Engineer: The target is small ribosomal subunit protein bS6 from Bacillota: MRRETGLKYELVYIIDPDVDEEARKALIERFGAMIESNGGTVEKTDEWGKRHLAYPINDKTEGYYVLVNFTAETSVPREIERNLGITESIMKYMVIRVDEKRSVVKPRAQRVAAQESASAAPATEAPAEPAQDE

The starting minibinder is: GSMSREEALQNLGLIIFRYLKRLGVEGPEEFIRRDEEIMRILKTFSTEDLARYVERFRESLDAFERWLEAQ

Folding the sequences together gives this model.
Amino acid sequence: MRRETGLKYELVYIIDPDVDEEARKALIERFGAMIESNGGTVEKTDEWGKRHLAYPINDKTEGYYVLVNFTAETSVPREIERNLGITESIMKYMVIRVDEKRSVVKPRAQRVAAQESASAAPATEAPAEPAQDE
Amino acid sequence: GSMSREEALQNLGLIIFRYLKRLGVEGPEEFIRRDEEIMRILKTFSTEDLARYVERFRESLDAFERWLEAQ
């Protein structure tokens, strides 16, 4: 029982860029809740915003990208994709499995230090930073 | 039926996006340039290959990274 039974996944989906901000916020909240109701645990939702599409979708060259990091059993991603597939304002989607920690030699610390610090702060509530003094 | 070329390229677009986000590419101009460069490489492959790549790389971004490095 030392190992967790869930695997790490990332849901990437693209909202139609013509959806207004209020409707978009409601969609994002709805899909986060849907992941949890299907047995996943949402770790983080990252709204990347409108981005150019290198390959157009429905003749659109932009889309609003959202990423959701979650942990779930292997049967959950299919249910998540099914729910996204019936939603008209979602242009494309995919659940991507997150690999083990074997990456290139150069660490990612240069660009996402704040995010890593938040997840790596072991038990201290330092003033907005890790256990190091500000 | 099998995945169309259009569907495969659109799905690979999501994989490229997630990979560039993992690398920490945040500037929109650099993101577009890298996205288009990788897509150009992918467009040299057959539809059958692209469909296989979608399935392989959605299971492992590390595999995608290694594949790109070999190109």

Analyst: Every structure here, like every gain, loss or tie, is computed rather than measured.

Engineer: Give me a call on L14→A in the binder: keep, cut, or indifferent?

Analyst: Cut; predicted binding worsens sharply. L14, on the binder's first helix, lies against target V12, I14, K92, Y93 and M94, a largely hydrophobic stretch of strands. The mutant cannot be placed on the target with confidence, so its contacts are unknown. Alanine is probably too short to fill the space leucine occupies. The start remains the working design.

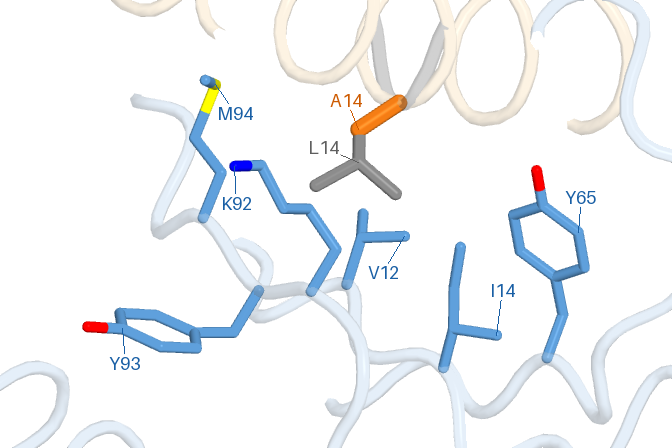
L14→A laid onto the earlier pose, with the old side chain gray, the new one orange, and target V12, I14, Y65, K92, Y93 and M94 blue. Each close-up shows one of several predicted models, with close polar atoms joined by dashes; only those that persist from model to model count as bonds in the text.

Engineer: Good or bad for binding: I32→E?

Analyst: Good, with a large predicted gain. On the binder's second helix, I32 simply rests against target H52. Glutamate keeps that contact and adds a hydrogen bond to the histidine, which suggests that a polar partner suits this ring better than a branched hydrocarbon does. This mutant becomes the working design.

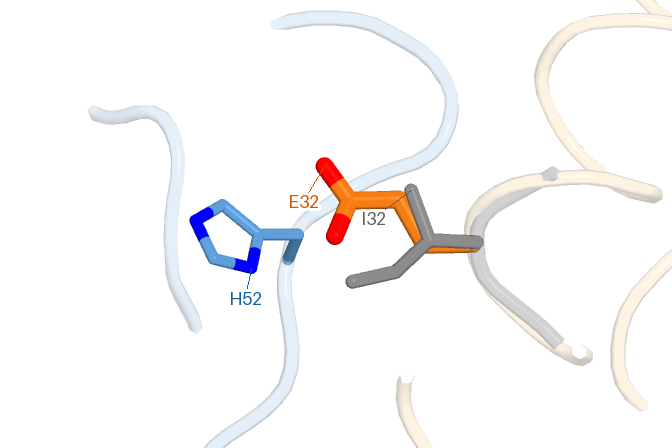
I32→E beside target H52, with the old binder laid onto the new pose.

Engineer: What about D35→S for the binder? Worth it?

Analyst: Probably, yes. A gain in binding is predicted. D35, on the second helix, sits against target A54, whereas serine only grazes it. Elsewhere, binder E26 gains a backbone hydrogen bond with target R51, and binder F31 leaves target W48. Removing a charge from beside a nonpolar methyl group may be what helps, though the new bond could contribute. S35 joins E32 in the working design.

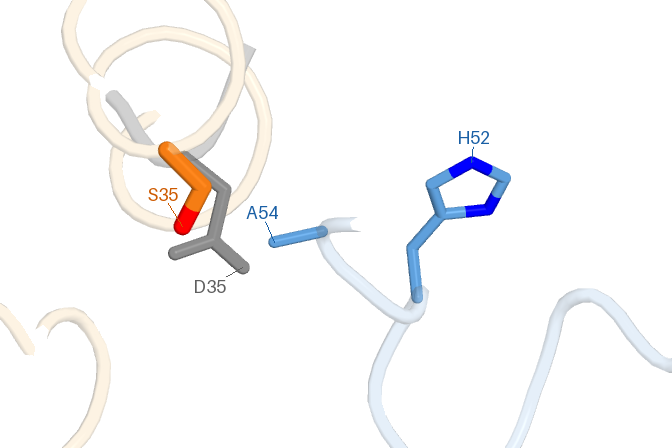
D35→S with target H52 and A54.

Engineer: True or false: the Q10→V mutant would outperform the working design in binding the target.

Analyst: False, the two are predicted to roughly tie. Q10, on the first helix, touches target Y55, I57 and K92, and hydrogen bonds to K92 and the backbone of target P56. Valine keeps the three packing contacts but makes neither bond. The binder also shifts, with its R58 losing a salt bridge to target E81, among other rearrangements. Nonpolar packing may offset the lost bonds. Q10 stays.

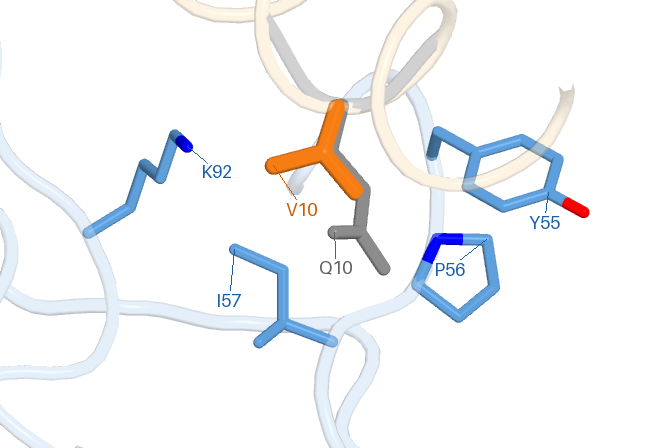
Q10→V with target Y55, P56, I57 and K92, the old binder overlaid on the new pose.

Engineer: Which direction does binding move with E32→Q?

Analyst: Nowhere much; it is predicted to stay flat. In the current working design, E32 leans on target H52 without the hydrogen bond seen earlier, and glutamine does the same. It has nearly the same shape but no charge, so the negative charge appears unnecessary. The working design keeps E32.

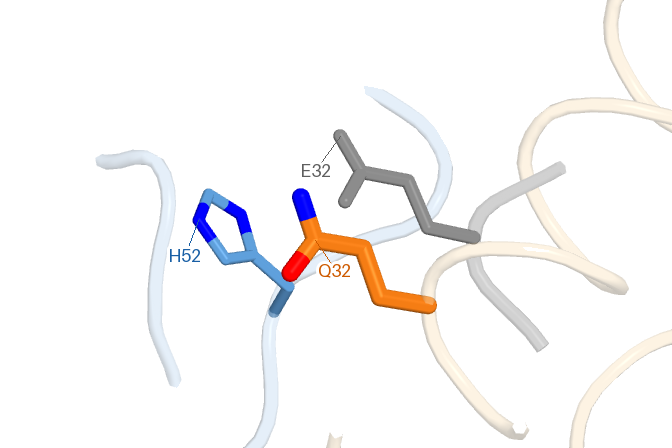
E32→Q next to target H52.

Engineer: Would the L14→K mutant hurt the binder's grip on the target?

Analyst: Yes, it is expected to weaken binding greatly. Leucine nestles among target V12, I14, K92, Y93 and M94, while the lysine mutant has no reliable bound arrangement. Lysine has the length alanine lacks, but would presumably bury a positive charge in a greasy patch, close to the target's own K92. L14 stays.

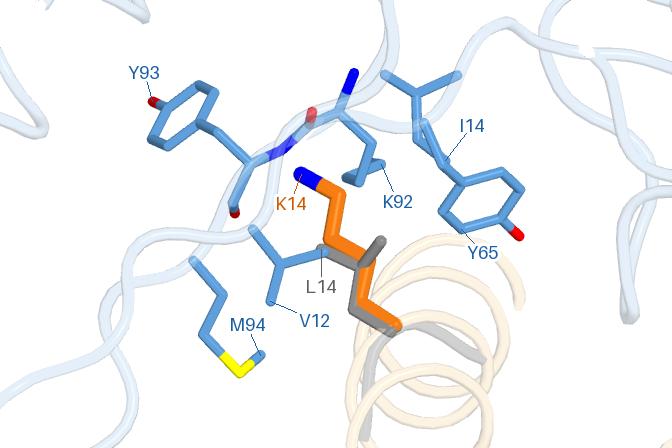
L14→K laid onto the earlier pose, among target V12, I14, Y65, K92, Y93 and M94.

Engineer: Your call on R22→Q: keep, cut, or indifferent?

Analyst: Indifferent; computed binding is about flat. Neither residue makes lasting contact with the target from this first-helix position, which likely explains the tolerance. Elsewhere, binder F17 and L61 pick up target L67 and I96 respectively, while binder L14 loses target V12. The change is not carried forward.

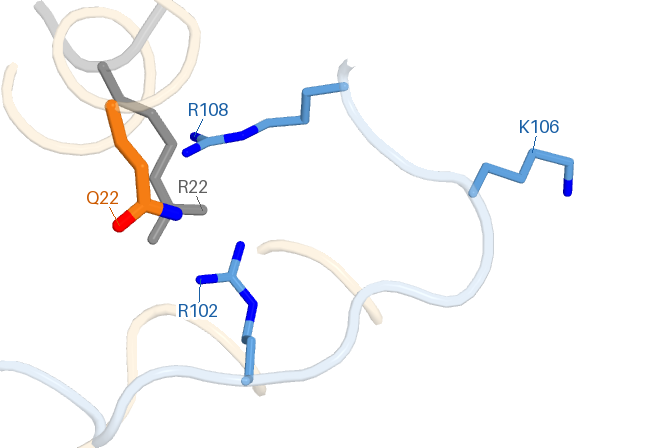
R22→Q with target R102, K106 and R108.

Engineer: Is M39→Q good or bad for binding?

Analyst: Bad, according to the prediction. M39, on the second helix, spans A54 and Y55 in a target loop. Glutamine holds on to A54 alone, and a new hydrogen bond from binder E36 to target H52 does not rescue the mutant. A polar amide is probably a poorer match for the tyrosine ring than methionine's nonpolar, sulfur-bearing chain. M39 stays.

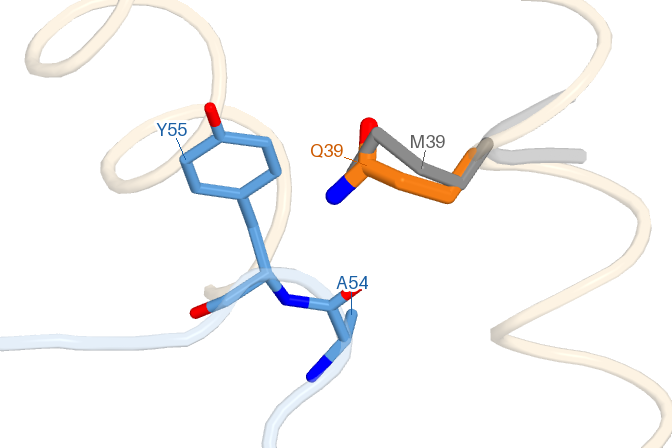
M39→Q beside target A54 and Y55.

Engineer: Would E32→R be worth making?

Analyst: Not for binding; no real difference is expected. Arginine lies against target H52 as glutamate does, despite the reversed charge. Negative, neutral and positive residues all perform alike here, so their advantage over isoleucine seems to come from a long, flexible chain with a polar end. E32 remains.

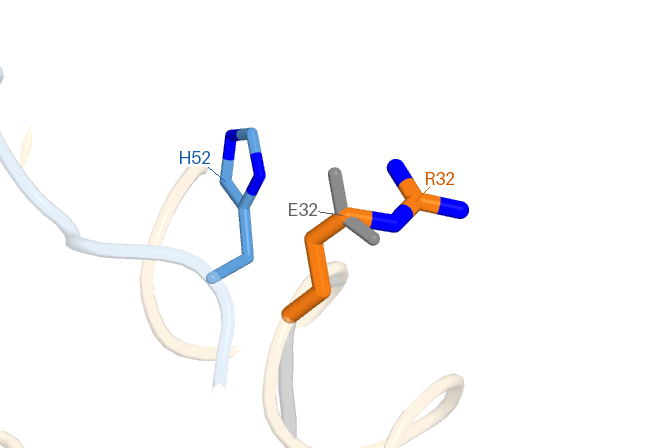
E32→R beside target H52, with the old binder placed on the new pose.

Engineer: True or false: M39→F would bind better than the working design.

Analyst: False, it is predicted to underperform. Phenylalanine touches both target A54 and Y55, just as methionine does, so the contacts do not explain the drop. Perhaps a rigid ring fits this loop less comfortably than a flexible chain. Together with the glutamine mutant, this suggests that both shape and nonpolar character matter. M39 is retained.

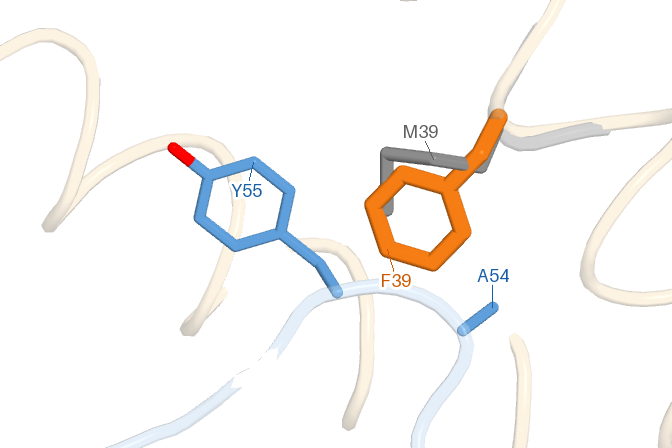
M39→F with target A54 and Y55, the old binder overlaid on the new pose.

Engineer: Which way does binding go with F17→I?

Analyst: Downward, in the prediction. From the first helix, F17 reaches target V12, W48 and Y65. Isoleucine keeps the two aromatic neighbours but loses V12, and the binder shifts, bringing its K21 into packing contact with target D46. The smaller, branched side chain probably cannot cover the surface that the flat ring does. F17 stays.

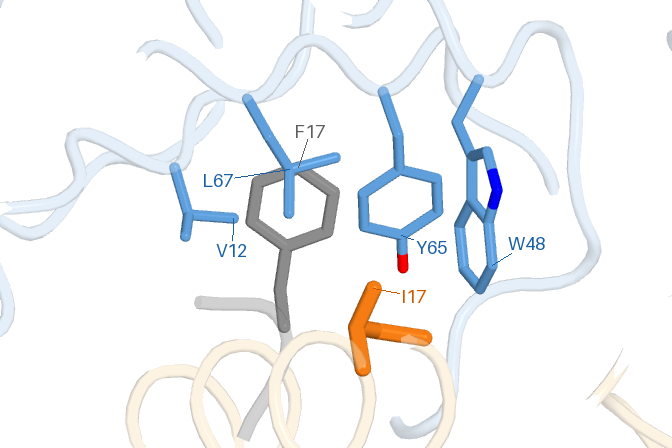
F17→I among target V12, W48, Y65 and L67.

Engineer: Would Q10→H loosen the binder's hold on the target?

Analyst: Yes, modelled binding is far weaker. Histidine retains the contacts with target Y55, I57 and K92 and the bond to the P56 backbone, but loses the bond to K92, which binder N11 picks up. Binder E6 also leaves target Y55, and binder S60 loses its hydrogen bond to target D99. Valine drops the K92 bond without penalty, so that loss alone is an unlikely cause. The bulky ring may fit poorly, but the contacts leave the size of the fall unexplained. Q10 remains.

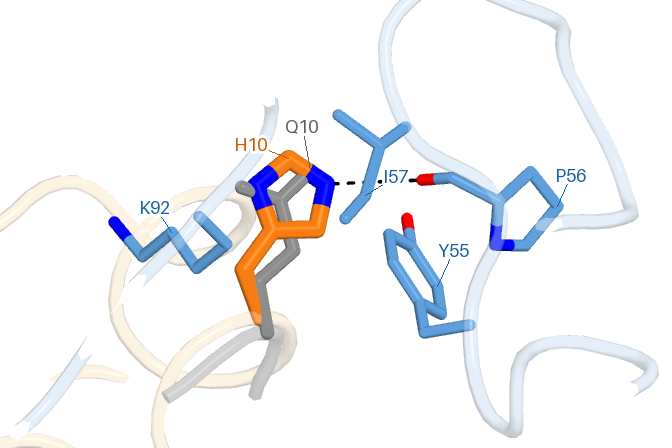
Q10→H with target Y55, P56, I57 and K92.

Engineer: Keep, cut, or indifferent on I16→Y?

Analyst: Cut; predicted binding worsens. I16, on the first helix, only brushes target A54, and tyrosine finds no consistent partner on the target. Binder F17, F31 and S35 actually gain contacts, with target L67, Y65 and A54 respectively, so the interface offers no clear explanation. The larger ring might disturb packing between the binder's own helices.

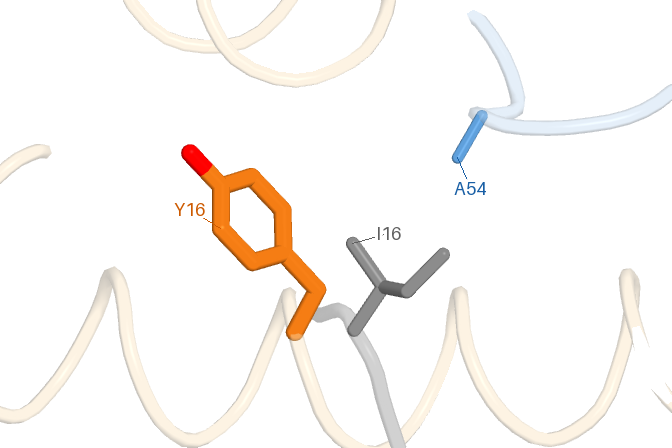
I16→Y near target A54.

Engineer: Good or bad for binding: L23→K?

Analyst: Neither, by the prediction. Leucine and lysine both lack a stable target contact at this spot late in the first helix. The binder moves, and its R58 loses a backbone-to-backbone hydrogen bond with target R97, at no evident cost. Lysine is probably tolerated here, unlike at binder position 14, because it stays out of the interface. The working design keeps L23.

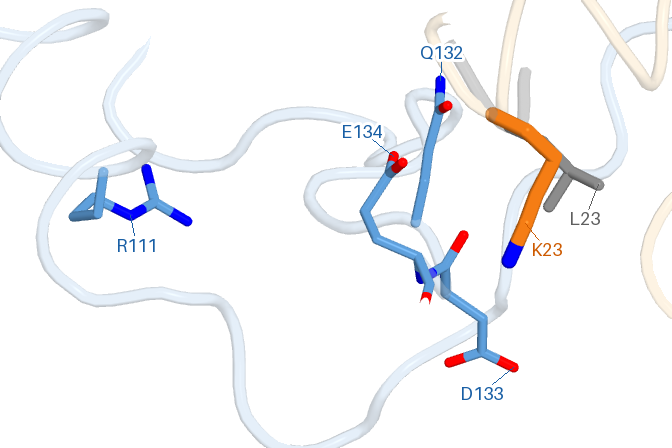
L23→K with target R111, Q132, D133 and E134.

Engineer: How about L61→F? Is that worthwhile?

Analyst: Probably not; binding is predicted to fall. On the fourth helix, either residue makes a backbone hydrogen bond with target D99, and the ring adds no contact of its own. Binder R58 loses a hydrogen bond to the backbone of target V95, while binder F31 regains target W48. The extra bulk may unsettle the region around R58, though that link is uncertain. L61 stays.

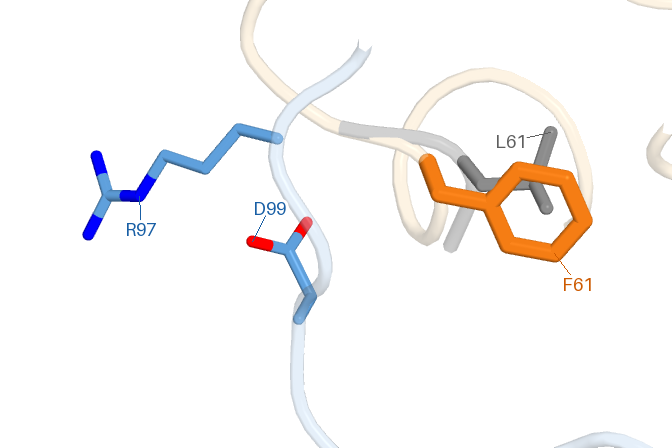
L61→F with target R97 and D99, the old binder laid onto the new pose.

Engineer: True or false: the D62→W mutant would beat the working design at binding.

Analyst: False, they are expected to be about level. D62, on the fourth helix, touches target D99 and makes a backbone hydrogen bond with it, but also puts two negative charges close together. Tryptophan meets target V104 instead. As the binder repositions, its L14 gains target Y65, but the losses include the salt bridge from binder K21 to target D46 and the backbone bond from binder R58 to target R97. Relief of the repulsion may be cancelled by those losses. D62 remains.

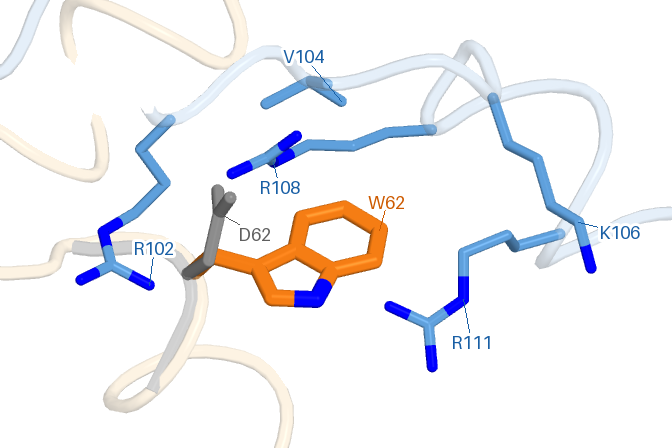
D62→W with target R102, V104, K106, R108 and R111, the old binder overlaid on the new pose.

Engineer: In which direction does R18→F move binding?

Analyst: Upward, in the prediction. R18, on the first helix, touches target E10 and I96 and forms a salt bridge with E10. Phenylalanine keeps both neighbours and adds target V12 and M94. The pose adjusts, and binder K21 switches its salt bridge from target D46 to E10. Binder F31 and L61 gain target W48 and I96 respectively, while binder Q10 loses target Y55 and binder E26 loses its bond with target R51. The ring likely extends the hydrophobic contact beside binder L14 and F17, while K21 gives the target's glutamate a replacement partner. This mutant becomes the working design.

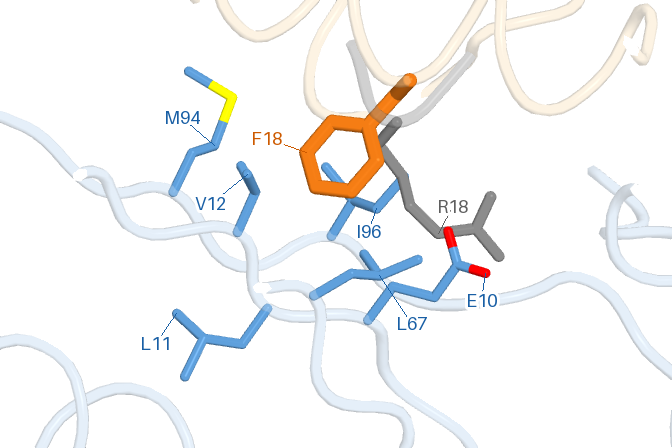
R18→F among target E10, L11, V12, L67, M94 and I96.

Engineer: Which design is best overall?

Analyst: The one carrying R18→F + I32→E + D35→S. It is predicted to bind far better than the start, and its interface is modelled with confidence. Its sequence is: GSMSREEALQNLGLIIFFYLKRLGVEGPEEFERRSEEIMRILKTFSTEDLARYVERFRESLDAFERWLEAQ

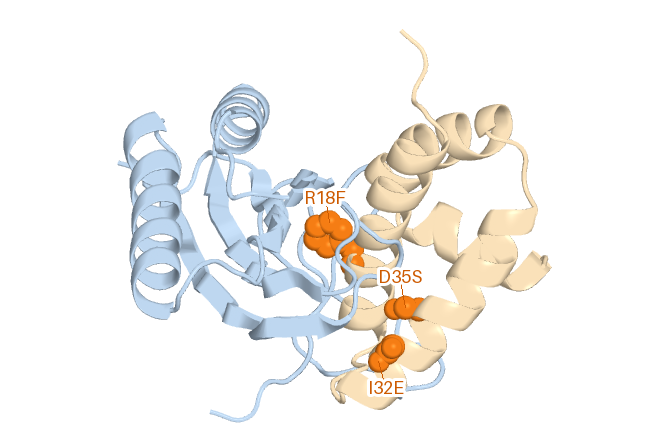
The whole final complex, with the target pale blue, the binder pale orange, and the side chains that differ from the start as orange spheres.

Engineer: So what does this target want from a binder?

Analyst: The predictions favor a hydrophobic face on the first helix, laid over the target's strands around V12, W48, Y65, M94 and I96. That means leucine at binder position 14 and phenylalanine at 17 and 18, with binder K21 alongside to pair with target E10. Binder position 10 accepts glutamine or valine against target I57 and K92.

On the binder's second helix, they favor a long polar residue of any charge at 32, facing target H52, small neutral serine over aspartate at 35, and flexible, nonpolar methionine at 39 against target A54 and Y55.

The changes most strongly disfavored are alanine or lysine at binder position 14 and histidine at 10. The predictions also argue against isoleucine at 17 or 32, glutamine at 39, and adding rings indiscriminately, since tyrosine at 16 and phenylalanine at 39 or 61 each lower expected binding.